# Tuning a minibinder against an electron transfer flavoprotein domain

The target is an electron transfer flavoprotein FAD-binding domain protein from Lachnoanaerobaculum, and the sequence used may cover just one of its domains.

Target sequence: MEQYLDKNKCLSGNPETADIVISVGRGIRDIRYFNKILKLADMLNAQVVGTRPILDLGWISRDREVGLSGLKIAPKICITFGVSGANFHTMGLRGSNLIISVNNDKKANIFNIADYCVIKDVKSVIDKLCIDISKKRLKNTSDVVSFLLGYFDEYKINEI

The site combines a strand, neighboring loops and a helical face near the target's C-terminus. A 64-residue minibinder meets it mainly through the binder's second and third helices.

Starting binder: VDPRDLLARGETPEANERRRERLRELLRVELGYSPEEAEAEVDRVDRYRAAVAAGLDPYDVYNN

Co-folded model of the target and the binder:
Amino acid sequence: MEQYLDKNKCLSGNPETADIVISVGRGIRDIRYFNKILKLADMLNAQVVGTRPILDLGWISRDREVGLSGLKIAPKICITFGVSGANFHTMGLRGSNLIISVNNDKKANIFNIADYCVIKDVKSVIDKLCIDISKKRLKNTSDVVSFLLGYFDEYKINEI
Amino acid sequence: VDPRDLLARGETPEANERRRERLRELLRVELGYSPEEAEAEVDRVDRYRAAVAAGLDPYDVYNN
């Protein structure tokens, strides 16, 4: 029955044409939080991609690994969760209009390319974002872009 | 030192300007920012990136 083919639209579309992409890295070593990211991605109308460690865990298909020999993306917004920023992965993300990166390691190489740097516990950010976005009605890409830009701008304000 | 001219971690001035232009495009086209509003936000992002590159510790902000 076709109803079991894909429960998450964030894993069935085309990341290379997506307006919003979420990239998952090794810092997300807990399947419960990967599943939360899938739900978050569906609410944002985003596609999910990942690093080689996430492919090796079997959580994403081969065609969703971003890197030198893999996928190169150019969304309006790319959010990274738990991505350290290996050179090959960052080369695939550089086409993004805006990169928001969440990682608890202030020295992570991903922050060399991120526009917004969220240096916090990744699981805590995912939990709070899931709650806050569930309260919103995001009808189109402009709503999503406006929400994300405003949401993560509060982190920049607190850092000044 | 002008943060717009200081490319921490190896980016060329040309690559940095392309990054700025991609952000400007998002703000102007998707969100309808005026040229002045878009440039102000791009400049804020540049200052933030320069601070991170200079080793300022936003981590202490999150832990305090």

All structures and binding effects here are computed, and none is measured. Each mutant is made from, and compared with, the best design so far, called the parent. Swaps always refer to binder residues.

## 1. What does R9->Q/R49->F do in helices 1 and 3?

The calculation strongly disfavors this mutant. In the parent, R9 rests against target N112, while R49 hydrogen-bonds to the backbone of target I113 and A114. Phenylalanine cannot supply those bonds, which may explain why the mutant finds no reliable pose, but either swap could contribute.

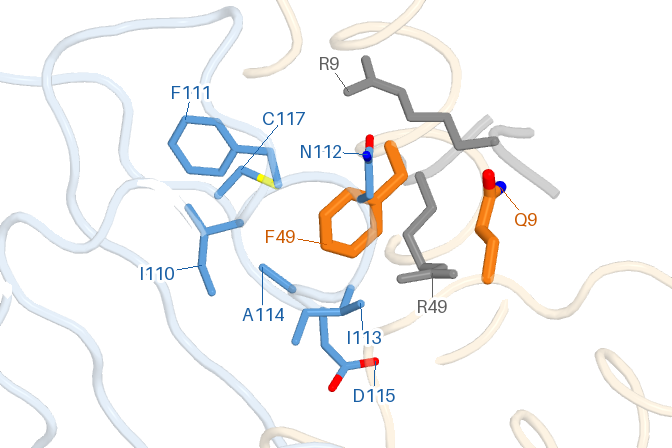
R9->Q/R49->F overlaid on the parent's pose near target N112, I113 and A114, with old side chains gray, new ones orange and target residues blue. Each close-up shows one of several predicted models, with close polar atoms joined by dashes; the text counts only contacts that most of the models share.

## 2. How does Y48->E/Y62->R fare in helix 3 and the tail?

Predicted binding is greatly reduced, and the complex is no longer modelled with confidence. Y48 lies against target Y116 and C117 and hydrogen-bonds to the C117 backbone, whereas Y62 only grazes target Y155. Glutamate is the likelier culprit, since it removes a ring and brings negative charge near target D115, though the swaps are not separated.

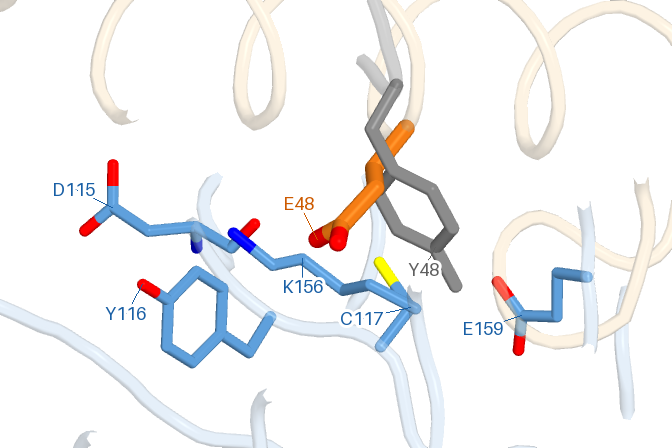
Y48->E overlaid on the parent's pose beside target D115, Y116 and C117.

## 3. What happens with L31->D at the end of helix 2?

This swap is heavily disfavored by the calculation. L31 nestles against V145, S146 and L149 on the target helix, and with aspartate no dependable pose remains. A short, charged side chain is probably costly to bury against this largely nonpolar patch.

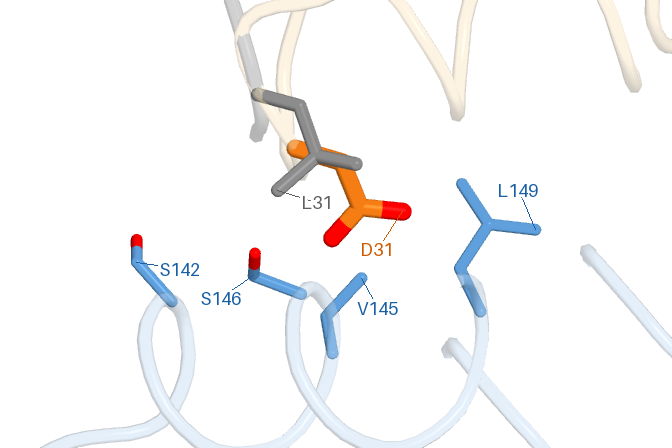
L31->D overlaid on the parent's pose near target V145, S146 and L149.

## 4. What about R49->M in helix 3?

Predicted binding falls sharply, leaving the binder's placement uncertain. Methionine keeps much of arginine's length but cannot donate hydrogen bonds to the backbone of target I113 and A114. Phenylalanine has the same limitation, so this position seems to need arginine's polar tip, and its charge may also suit nearby target D115.

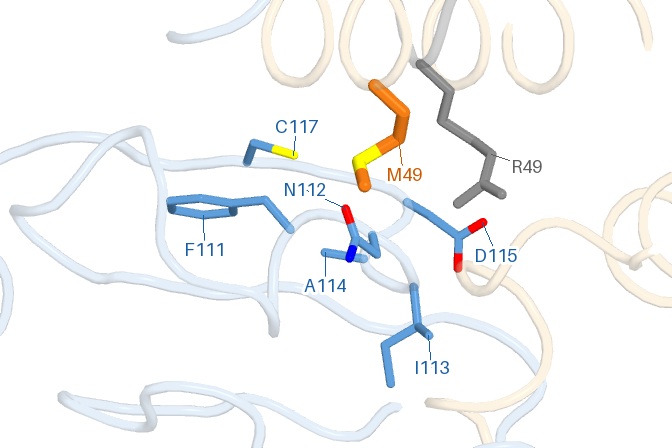
R49->M overlaid on the parent's pose near target I113, A114 and D115.

## 5. What comes of two loop swaps, E11->D/Y33->W?

The calculation favors this mutant, which becomes the parent. The shorter D11 gives up the salt bridge between E11 and target R94, but W33 packs against target L149, which Y33 hardly reached. Binder L23 also gains a backbone-to-backbone hydrogen bond with target N97. Better nonpolar coverage by the larger ring is a plausible cause, although neither swap is tested alone.

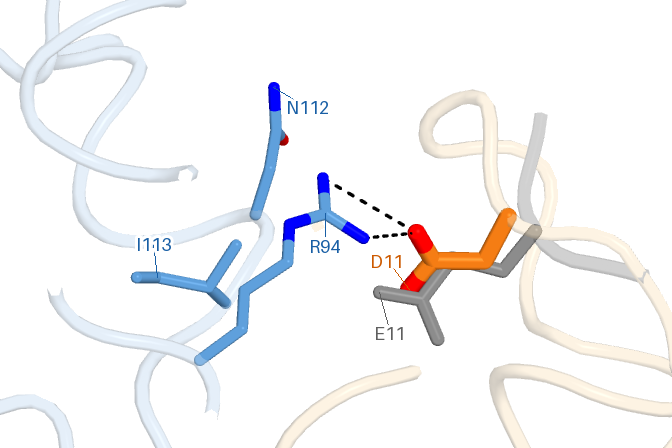
E11->D with target R94, N112 and I113.

## 6. How does R9->K compare in helix 1?

Predicted binding is essentially unchanged, and the parent stays. R9 now only brushes target N112, and K9 makes no lasting contact. Binder Y48 also loses its packing on target Y116, at no evident cost. Lysine probably passes because it keeps the charge at a peripheral position.

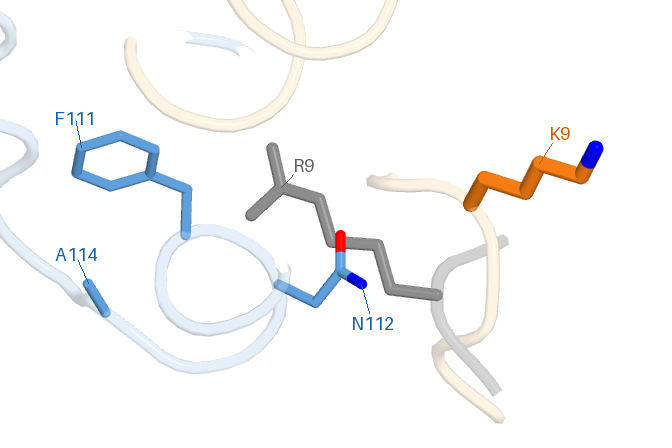
R9->K with target F111, N112 and A114.

## 7. What follows from R9->S/Y62->F in helix 1 and the tail?

Predicted binding is much reduced, and no convincing pose emerges. In the parent, R9 is at the fringe of target N112 and Y62 has no persistent partner. These contacts do not explain so large a loss.

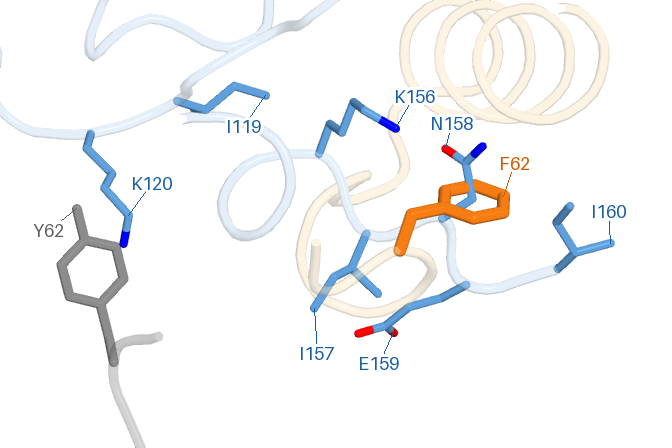
Y62->F overlaid on the parent's pose near target K156, I157 and N158.

## 8. How does L26->I/D57->N fare in helix 2 and the tail?

The calculation weighs heavily against this pair and cannot place the mutant reliably. L26 fits among target K76, N97, L98 and V145, while D57 makes no regular contact. Isoleucine branches closer to the backbone, which could spoil that fit or weaken the helix, but an effect of N57 cannot be excluded.

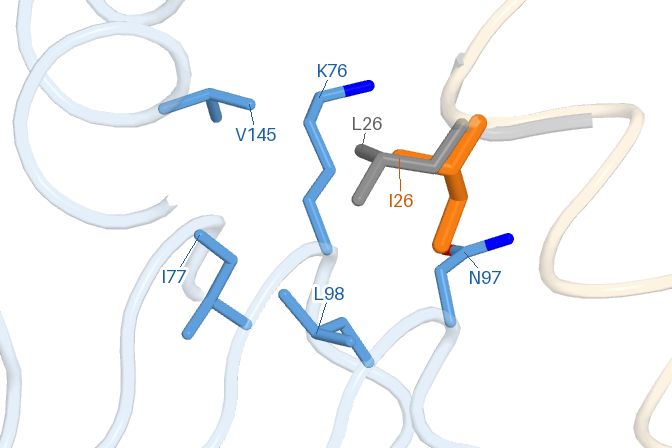
L26->I overlaid on the parent's pose among target K76, N97, L98 and V145.

## 9. What does Y48->H do in helix 3?

Predicted binding is greatly improved, and this mutant is the new parent. H48 preserves the packing on target Y116 and C117 and the hydrogen bond to the C117 backbone, shedding tyrosine's contact with target K156.

Elsewhere, binder R19 packs on target D115, and binder Y59 gains hydrogen bonds to the backbone of target F152 and, through its own backbone, to target N158. Binder V52 loses contact with target F111. The smaller ring may let the tail settle closer while still satisfying the target strand.

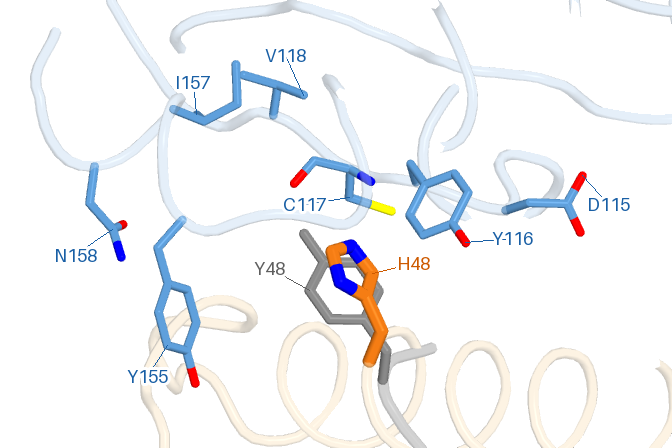
Y48->H beside target Y116, C117 and V118.

## 10. What is the effect of V42->A/H48->E in helix 3?

This mutant is strongly disfavored by the calculation and has no trustworthy pose. V42 has no stable target contact, while H48 holds target Y116 and C117. Both mutants with glutamate at 48 lose their pose, suggesting that an acid cannot replace the ring, though each carries a second swap.

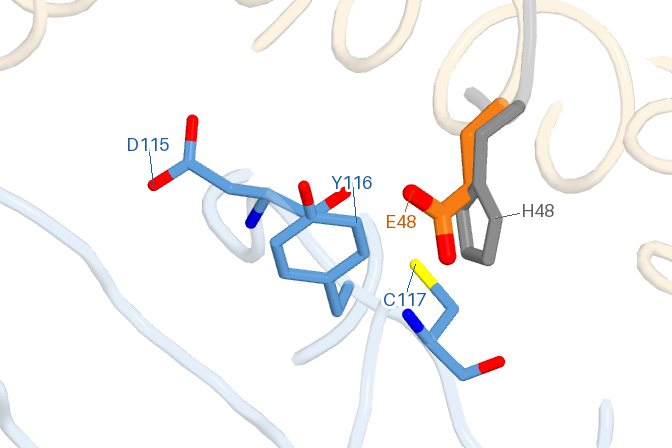
H48->E overlaid on the parent's pose beside target D115, Y116 and C117.

## 11. Where does R22->Q/L27->M in helix 2 lead?

Predicted binding drops steeply. R22 hydrogen-bonds to the backbone of target R94 and S96 and lies against G95 and N97, whereas Q22, in a different pose, only skims target R94, N112 and I113. Position 27 moves from slight contact with target L149 to packing on target M91. Losing arginine's reach and multiple donors may release the original pose, but methionine could play a part.

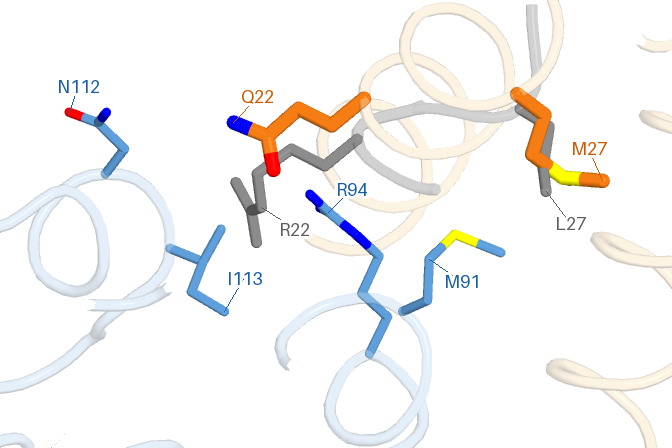
R22->Q/L27->M with the parent laid onto the mutant's pose, near target M91, R94, N112 and I113.

## 12. What happens with D57->S in the tail?

The calculation disfavors it by a wide margin. D57 scarcely touches target N158, and S57 has no consistent contact, yet the effects spread. Binder Y59 loses its hydrogen bonds with target F152 and N158, binder H48 stops packing on target Y116, and binder R44 approaches the like-charged target K156. Aspartate may hold the tail in shape, which would also fit the loss in the mutant containing N57.

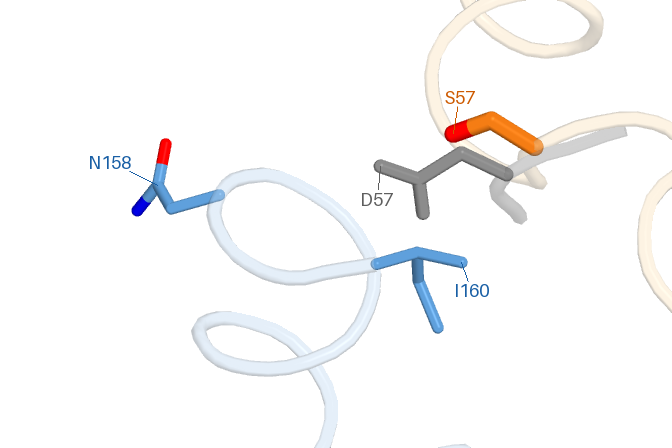
D57->S with target N158 and I160.

## 13. How does A8->K/R9->S compare in helix 1?

Predicted binding stays about level, so the parent is retained. The backbone hydrogen bond from A8 to target R94 disappears, while S9, like R9, only grazes that residue. Helix 1 appears to contribute little here. Serine is tolerated at 9 this time, with a different parent and a different accompanying swap than before.

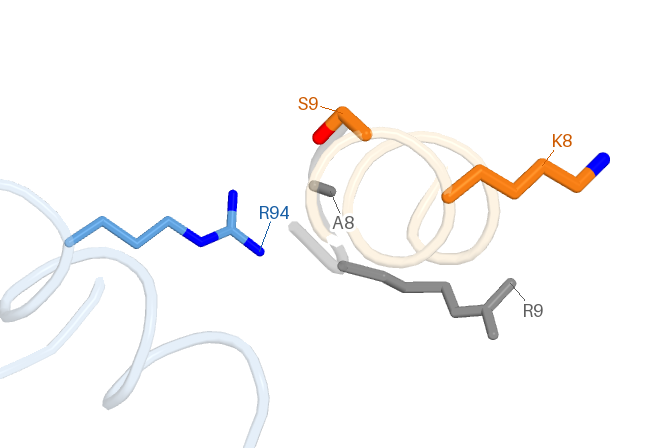
A8->K/R9->S with the parent laid onto the mutant's pose, near target R94.

## 14. What comes of E41->R/Y62->R in helix 3 and the tail?

Predicted binding is improved, and both swaps pass into the new parent. E41 hydrogen-bonds to target Y116 but sits near the like-charged target D153, whereas R41 packs on target L149 and D153. Position 62 makes no sustained contact before or after.

Binder L27 and L31 gain packing on target L149 and S142, respectively. Binder L23, Y59 and V61 lose their respective contacts with target L98, N158 and Y155. Relief of charge repulsion at 41 is a reasonable explanation, though R62 may contribute.

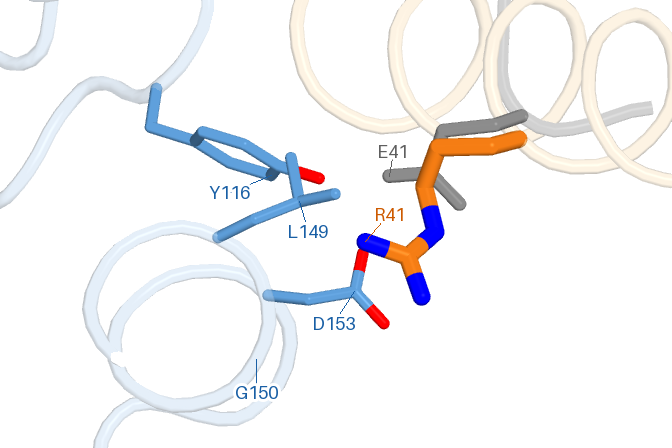
E41->R with target Y116, L149 and D153.

## 15. What does E30->G do in helix 2?

Predicted binding is about the same, and the parent is kept. E30 forms a salt bridge with target K76, hydrogen-bonds to target S142 and packs on target V145. Glycine keeps none of this, and binder L31 loses contact with target S146. The contacts do not explain this tolerance, although polar interactions may barely repay the cost of displacing water.

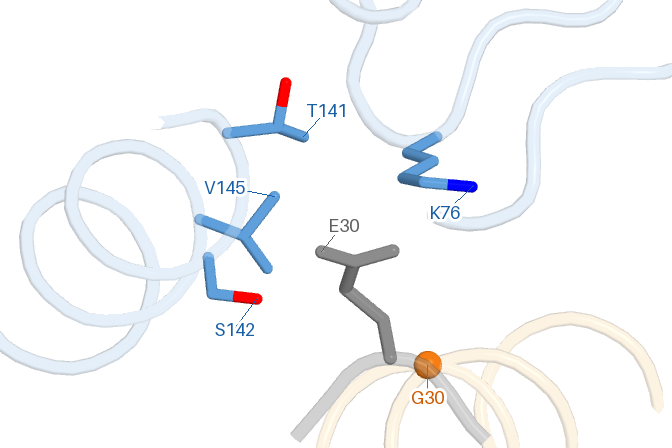
E30->G with target K76, S142 and V145.

## 16. How does D11->Q/L26->N fare in the first loop and helix 2?

The calculation strongly disfavors this mutant, whose pose is unresolved. D11 has no steady partner, while L26 fills the space among target K76, N97, L98 and V145. A polar amide probably suits that space poorly. With the isoleucine mutant, this hints at a need for both leucine's shape and its hydrophobicity, although neither swap at 26 is isolated.

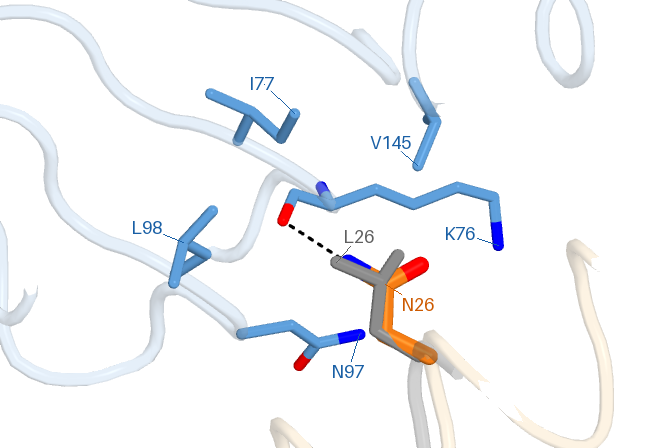
L26->N overlaid on the parent's pose among target K76, N97, L98 and V145.

## The resulting design

The best design is mutant 14, carrying E11->D/Y33->W/E41->R/Y48->H/Y62->R. Its predicted binding is greatly improved over the start, and its interface is modelled with confidence.

Final binder: VDPRDLLARGDTPEANERRRERLRELLRVELGWSPEEAEARVDRVDRHRAAVAAGLDPYDVRNN

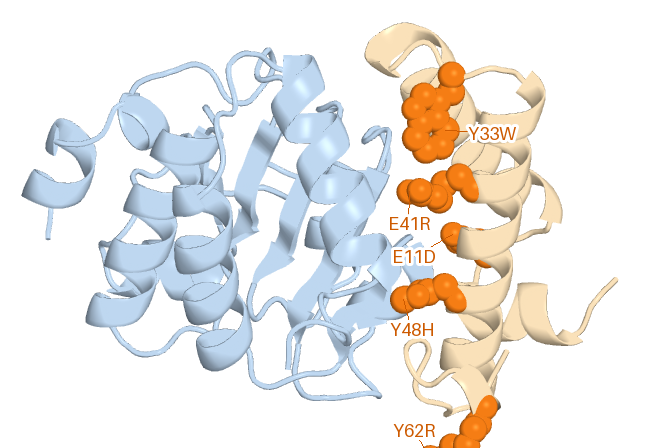
The final complex, with the target pale blue, the binder pale orange and side chains that differ from the start as orange spheres.

## What this target wants from a binder

The predictions favor side chains that hydrogen-bond to the target's backbone. Binder R49 does so at target N112 and A114 in the final design, and binder H48, much preferred to tyrosine, at target C117. Binder R22 appears to serve the same role at target R94 and S96.

They also favor nonpolar cover of target L98, V145 and L149, most clearly from binder L31 and probably from L26 and W33. Positive charge seems to suit the target's acids, with binder R19 at D115 and binder R41 and R44 at D153. Binder D57 is worth keeping, apparently to position Y59 against target F152, Y155 and I157.

The swaps to avoid, by these calculations, are aspartate at binder position 31, nonpolar replacements at 49 and serine at 57. Paired swaps also argue against glutamate at 48, glutamine at 22, and isoleucine or asparagine at 26. Binder positions 8 and 30, and in some settings 9, leave more room for change.